The target is a PPC domain-containing protein from a Marinimicrobia bacterium.

Target sequence: MQYLKDKENYLLYVEKDEKVMSSLTKFCKAKNIKNGKLSGIGAVKNTELGAYDIVKKRYLKKRISNVHELVSFEGNVTLNNEQPFLHAHVVLSDHDMHTYGGHLFETTIAAVGEFFLRKVEGDAYRKLDDDIGLPCICLENNFKIK

Starting binder: VMLSYQTISLAAWDVFQAVDDEDAQQRASDELQDVYYENLRNPEIGSDDEGRVLYRGRYLSAEELAEELLRQ

Structure prediction before any mutation:
Amino acid sequence: MQYLKDKENYLLYVEKDEKVMSSLTKFCKAKNIKNGKLSGIGAVKNTELGAYDIVKKRYLKKRISNVHELVSFEGNVTLNNEQPFLHAHVVLSDHDMHTYGGHLFETTIAAVGEFFLRKVEGDAYRKLDDDIGLPCICLENNFKIK
Amino acid sequence: VMLSYQTISLAAWDVFQAVDDEDAQQRASDELQDVYYENLRNPEIGSDDEGRVLYRGRYLSAEELAEELLRQ
């Protein structure tokens, strides 16, 4: 994986056959990035997607072995159990331009992976919410809208 | 310490990908989720201090659990 840093911004290149979620998580650990936003595009293979069933409190999961366009990768990094933790959703496109997506567990770069990371200063963390069944972000401040 | 399902799934990834059988990967990945959420219902015994997951009377790492599920 290659990178360029400018202040709090990172341009990242995830190389062919590298795993996206693993590589980006290791990068955040190595650079002590606790909070941030990630976005990206590329071409991927061996993808696992999920859609969370809020009633059953479990993922409906699908594995996709063939190459797809990574049309959109949108994610964030927060702390979970004091470690950088990536949460990302993607949109994929097949060779007929049919699009679908969901929660990303992992994918592998098939050609190129081009990502942008904006570091946010902070130590915002996640805590397991028993009612939802997912690690939910905990923030320090509240804003009353109504 | 109960780790998130995302963390457990990510740790199990390389073990599942080593098997050249998509149906076995899918089945083992689904079973991993079943084991995780069963333990989430009993969080005081469902994991140990190292974040290992209880499976059939043993505390296993995500990688060890993935290997066990592939043997099934």

All structures and binding effects here come from computation, and none has been measured.

## Mutant 1: L3F

Q: Binder L3 lies in the N-terminal loop, with no reliably modelled contacts. Rank L3F against the reference, the best design so far (here the starting binder): which is predicted to bind more strongly?

A: Neither; they look equivalent in the prediction. Both lack a dependable placement on the target, so contacts offer no explanation. L3 stays.

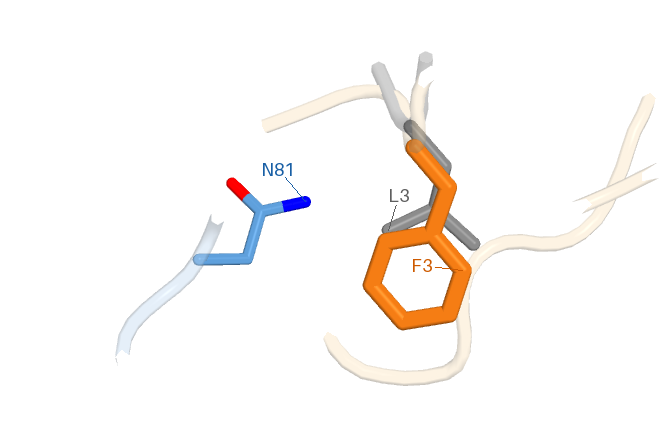
L3F near target N81, with the old side chain gray, the new one orange and the target's residues blue. Each close-up shows one of several predicted models, with close polar atoms joined by dashes; the discussion ignores those that don't recur across predictions.

## Mutant 2: S9E

Q: Binder S9, in helix 1, has no contacts that can be assigned. In your opinion, does S9E push predicted affinity up or down?

A: Up, by a large predicted margin. The binder now takes a defined position, with E9 forming salt bridges to target K61 and R63 and resting against F105. Pairing with these positive charges probably outweighs repulsion from nearby target E48. This mutant becomes the reference.

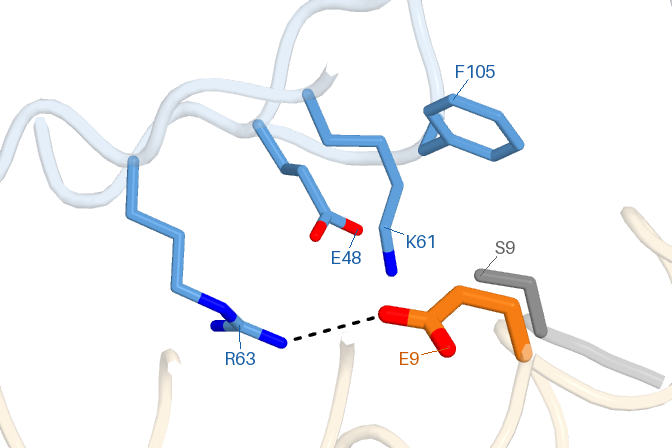
S9E with target E48, K61, R63 and F105.

## Mutant 3: L3F+L10Y+S29T+Y37F

Q: Binder L3 grazes target N81, and L10 in helix 1 lies against target M21 and E106. In helix 2, S29 hydrogen-bonds to target E48 and K61, while Y37 rests on target R58. I'm deciding whether to order L3F+L10Y+S29T+Y37F: is it expected to bind better or worse?

A: Worse; predicted binding drops sharply, and the mutant is discarded. It has no reliable placement. Extra bulk at position 10 or branching at 29 might crowd the interface, but no substitution can be singled out.

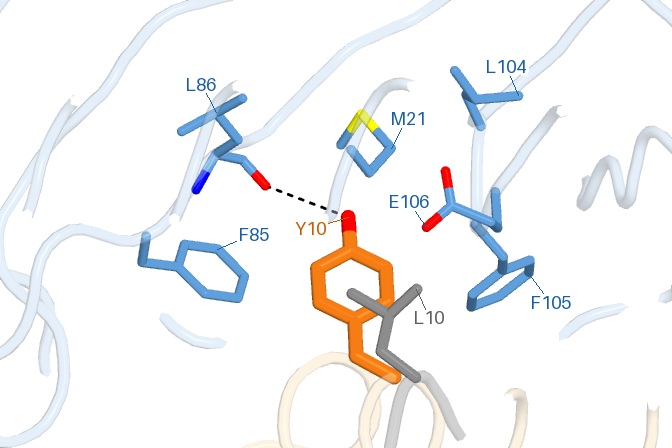
L10Y with target M21, F105, E106 and their neighbours.

## Mutant 4: S4L+F16K+Q26L+Y37Q

Q: Binder loop residue S4 brushes target N80, N81, F85 and P135. F16 in helix 1 grazes target R63, Q26 in helix 2 grazes target K61 and R63, and Y37 leans on target R58. Is modelled complex formation favoured or disfavoured by S4L+F16K+Q26L+Y37Q?

A: Strongly disfavoured in the model, which finds no convincing arrangement. K16 might repel target R63, or losing the Y37 ring might cost packing, but these effects cannot be separated. The reference stands.

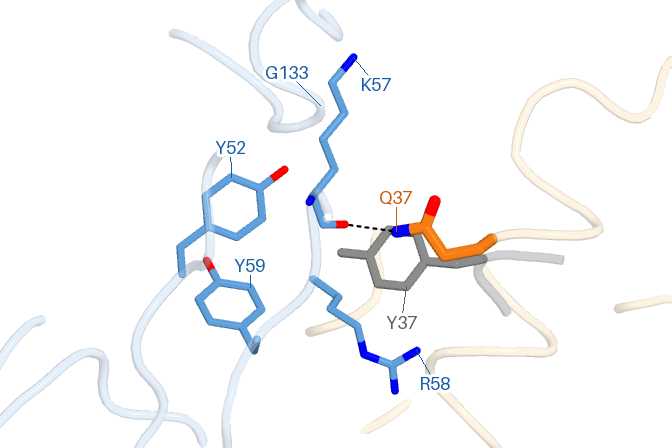
Y37Q with target K57, R58, Y59 and their neighbours.

## Mutant 5: S29E

Q: Binder S29 hydrogen-bonds to target E48 and K61, with a backbone hydrogen bond to K61 as well. Claim: S29E is a better predicted binder than the reference. Agree or disagree?

A: Disagree; it is predicted to bind far worse and no longer docks reliably. Glutamate is probably too long for this spot, and would bring negative charge up against target E48. S29 stays.

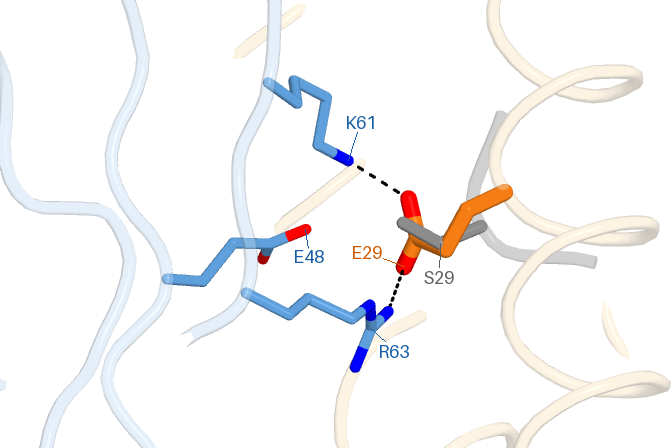
S29E with target E48, K61 and R63.

## Mutant 6: T7E

Q: Binder T7, in helix 1, makes only glancing contact with target F85. Judge T7E: does predicted binding drop?

A: No, predicted binding climbs. E7 hydrogen-bonds to target N80 and lies more fully against F85. The longer side chain seems to span the ring while delivering its carboxylate to a polar partner. T7E joins S9E in the reference.

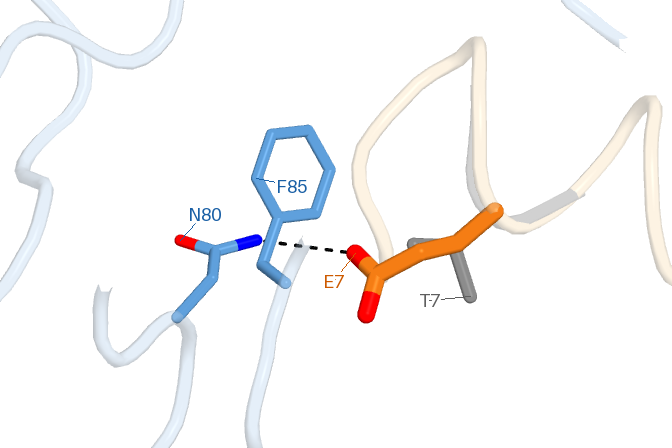
T7E with target N80 and F85.

## Mutant 7: Y5W

Q: Binder Y5, in helix 1, sits against target Y59, K61 and F105 and hydrogen-bonds to K61. Rank Y5W against the reference: which has the stronger computed binding?

A: The reference, by a wide computed margin, so Y5 stays. The mutant's position becomes uncertain. Tryptophan is larger and lacks the hydroxyl, so it probably cannot reproduce tyrosine's fit and hydrogen bond.

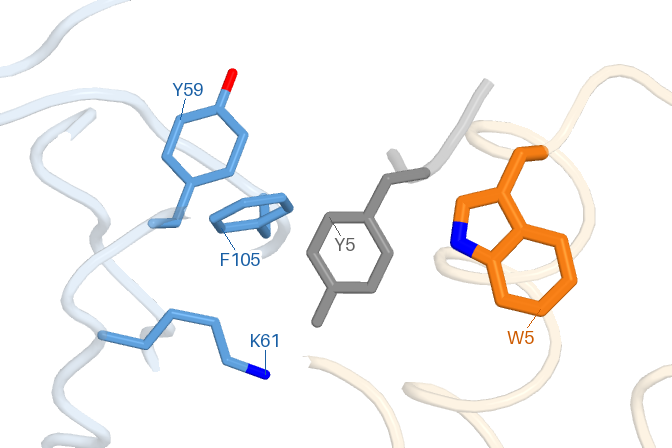
Y5W laid onto the reference's pose, with target Y59, K61 and F105.

## Mutant 8: R41E

Q: Binder R41, in helix 2, hydrogen-bonds to the backbone of target K56 and K57. Would you expect R41E to push affinity up or down?

A: Down, the model predicts, so R41 stays. E41 only skims target R58. Elsewhere, binder Q6 trades its hydrogen bonds with target L86 and H103 for one with Y59, and binder E9 loses its bridge to target K61. Despite the positive neighbourhood, this position apparently needs a donor for backbone carbonyls, which glutamate cannot supply.

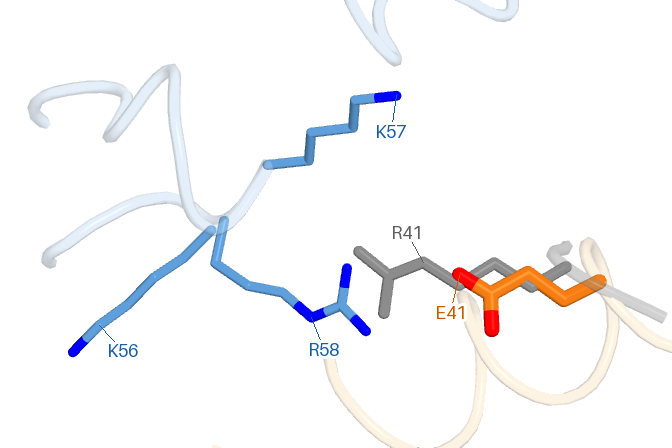
R41E with target K56, K57 and R58.

## Mutant 9: Q17Y

Q: Binder Q17, in helix 1, hydrogen-bonds to target R63. Before I order Q17Y, is it predicted to bind better or worse than the reference?

A: Much worse in the prediction, with no trustworthy bound arrangement. A bulky, rigid ring may not fit where flexible glutamine does. The substitution is dropped.

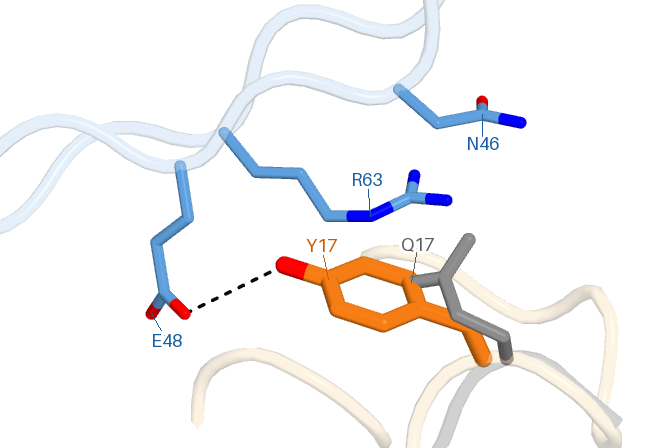
Q17Y with target N46, E48 and R63.

## Mutant 10: Q17G

Q: Q17G replaces the same binder glutamine, a partner of target R63, with the smallest residue. Is computed complex formation favoured or disfavoured?

A: Disfavoured, according to the computation. G17 makes no lasting target contact, and binder S29 loses its hydrogen bond to target E48. Glycine probably costs both a contact and some helix stability. The reference is unchanged.

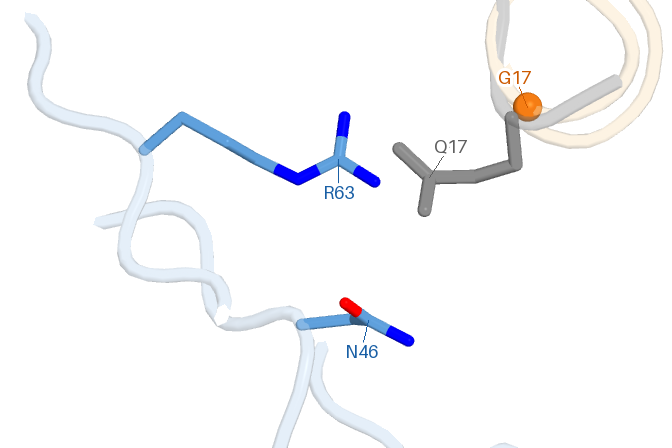
Q17G with target N46 and R63.

## Mutant 11: Q17D

Q: Q17D puts a negative charge where binder Q17 hydrogen-bonds to target R63. Claim: this improves predicted binding. Agree or disagree?

A: Disagree; predicted binding is worse, and Q17 stays. D17 forms a salt bridge with target R63, and binder W13 gains contact with target K19, but binder E9 loses its own bridge to R63. The two acids may compete for one arginine, so the new pair displaces a more useful one.

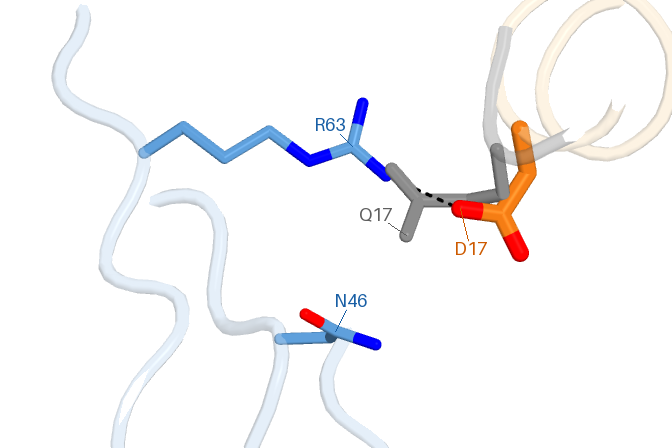
Q17D with target N46 and R63.

## Mutant 12: Q6L+F16Q+E22Y+Q33V

Q: In binder helix 1, Q6 rests on target F85 and F105 and hydrogen-bonds to H103 and the L86 backbone, while binder F16 grazes target R63. In helix 2, E22 hydrogen-bonds to target S65, and Q33 lies along target R58 and Y59, bonding to the latter's backbone. Judge Q6L+F16Q+E22Y+Q33V: does modelled binding drop?

A: Yes, modelled binding drops steeply, and no clear docking position remains. Leucine and valine cannot make the glutamines' side-chain hydrogen bonds, a plausible cause that this combination does not isolate. None is kept.

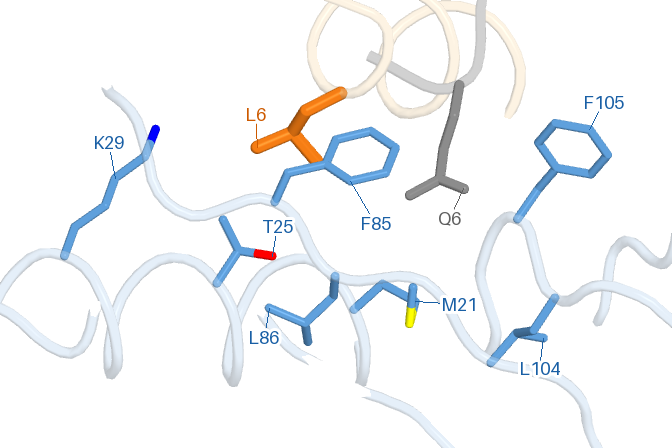
Q6L laid onto the reference's pose, with target F85, L86, F105 and their neighbours.

## Mutant 13: E22I

Q: Binder E22 hydrogen-bonds to target S65. Rank E22I against the reference: which is expected to bind more strongly?

A: The mutant appears stronger in the prediction and becomes the reference. I22 nestles against target R63, I64 and S65, and binder Q26 gains a hydrogen bond to the target's K61 backbone. Nonpolar packing along this strand is probably worth more than the lost polar contact.

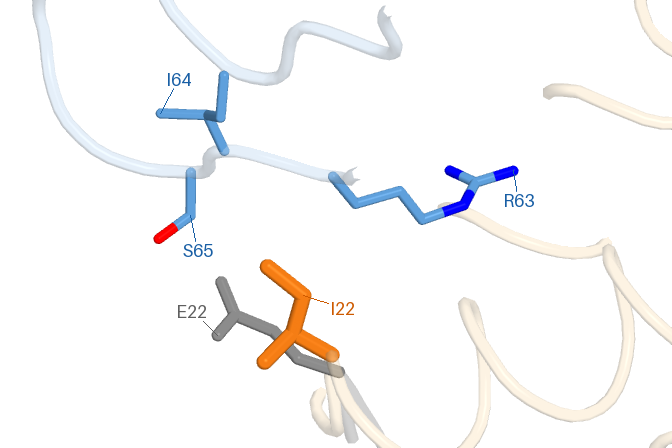
E22I with target R63, I64 and S65.

## Mutant 14: M2R+I8M+E9Q+I22E

Q: Binder loop residue M2 makes a backbone hydrogen bond to target N81, and I8 in helix 1 has no persistent target contact. E9 bridges target K61 and R63 beside E48 and F105, while I22 covers target R63 to S65. In your view, does M2R+I8M+E9Q+I22E move predicted affinity up or down?

A: Down, by prediction, so the reference stands. R2 keeps the backbone bond and M8 remains unengaged. Q9 still meets target F105 and hydrogen-bonds to E48, but lacks the salt bridges; E22 exchanges packing for its former bond to target S65. Binder V1 also loses packing with target N81, as do binder W13 and Q25 with target R63. Positions 9 and 22 are the likeliest causes, in unknown shares.

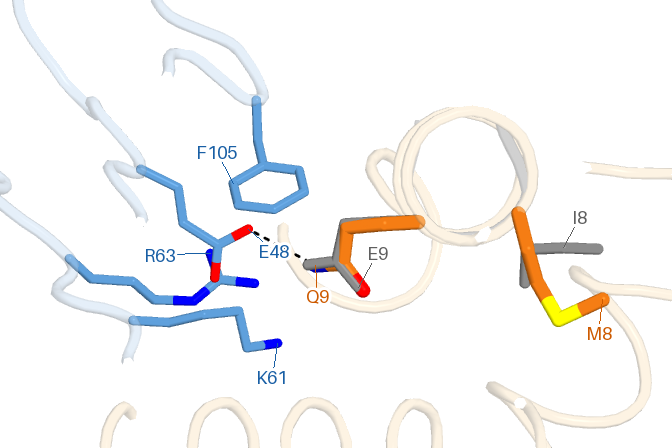
E9Q and I8M with target E48, K61, R63 and F105.

## Mutant 15: E9Y

Q: Binder E9 pairs with target K61 and R63, touches F105 and lies near the like-charged E48. I'm considering ordering E9Y: is its expected binding better or worse?

A: Worse; expected binding drops, and E9 stays. Y9 hydrogen-bonds to target E48 and lies against it and F105, but the salt bridges vanish. Binder L10, W13 and Q25 gain contacts, while V1 loses packing with target N81, and Y5 with target Y59 and K61. Negative charge seems to matter more here than added surface.

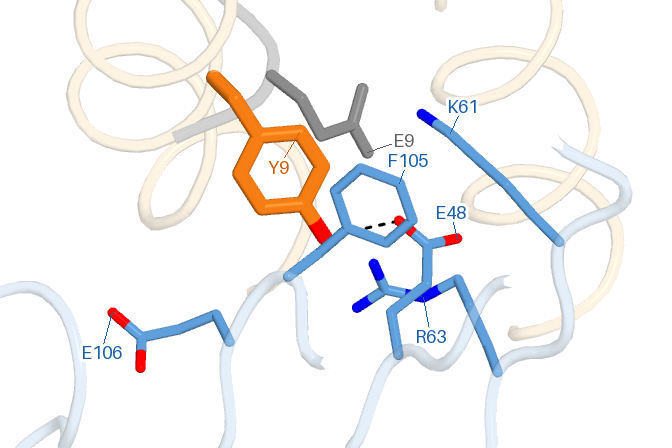
E9Y with target E48, K61, R63, F105 and E106.

## Mutant 16: I8M+Q17M+E31A+I45T

Q: Binder Q17 hydrogen-bonds to target R63, whereas binder I8, E31 in helix 2 and I45 in a loop have no consistent target contact. Is predicted complex formation favoured or disfavoured by I8M+Q17M+E31A+I45T?

A: Favoured in the prediction, and all four are kept. M17 settles against target N46, which binder W13 relinquishes; the other three still make no lasting contact. Given the tyrosine, glycine and aspartate results, position 17 may suit a flexible, uncharged side chain of glutamine's length, although Q17M cannot be credited alone.

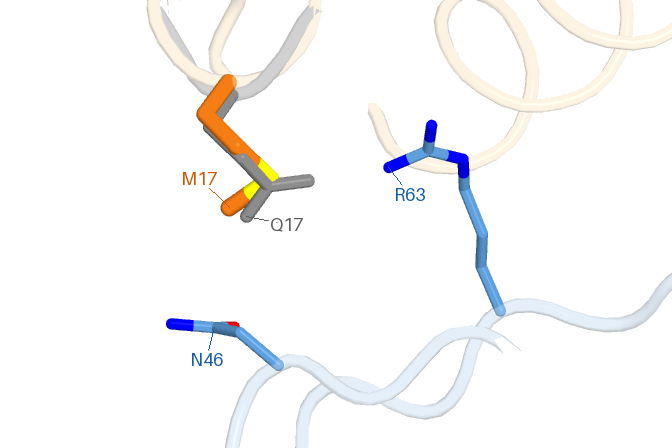
Q17M with target N46 and R63.

## What the predictions favour

The best design carries T7E+I8M+S9E+Q17M+E22I+E31A+I45T and is predicted to bind far better than the starting binder.

Final sequence: VMLSYQEMELAAWDVFMAVDDIDAQQRASDALQDVYYENLRNPETGSDDEGRVLYRGRYLSAEELAEELLRQ

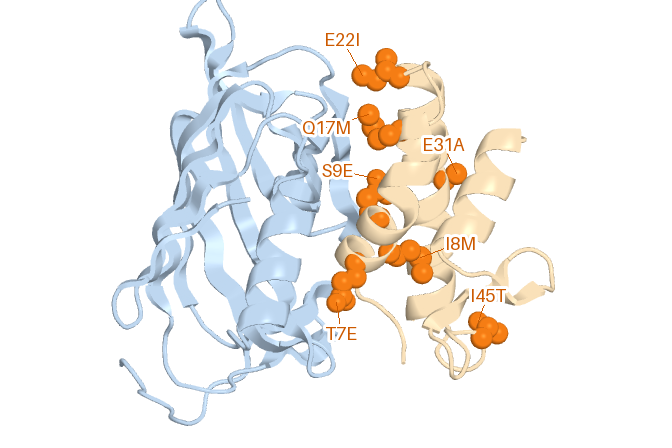
The final complex, with the target pale blue, the binder pale orange and side chains that differ from the start as orange spheres.

The predictions favour two helices laid against the target's strands. The clearest gain comes from glutamate at binder position 9, pairing with target K61 and R63. Glutamate at 7 reaches target N80 across F85, and isoleucine at 22 supplies nonpolar packing against target R63 and I64.

They also favour keeping the binder's tyrosine at 5, small polar serine at 29 and hydrogen-bond-donating arginine at 41, with glutamine or methionine at 17. Binder Q6 and Q33 bond to the target's backbone and look worth preserving, though they are changed only in combination. Binder W13's packing, and the salt bridges from D14, D30 and D34 to target K19, K61 and R58 respectively, belong to the modelled interface but remain untested.

The predictions argue against neutralising position 9, enlarging the ring at 5, placing tyrosine or glycine at 17, and adding acids at 17, 29 or 41, even though positive target residues lie close by.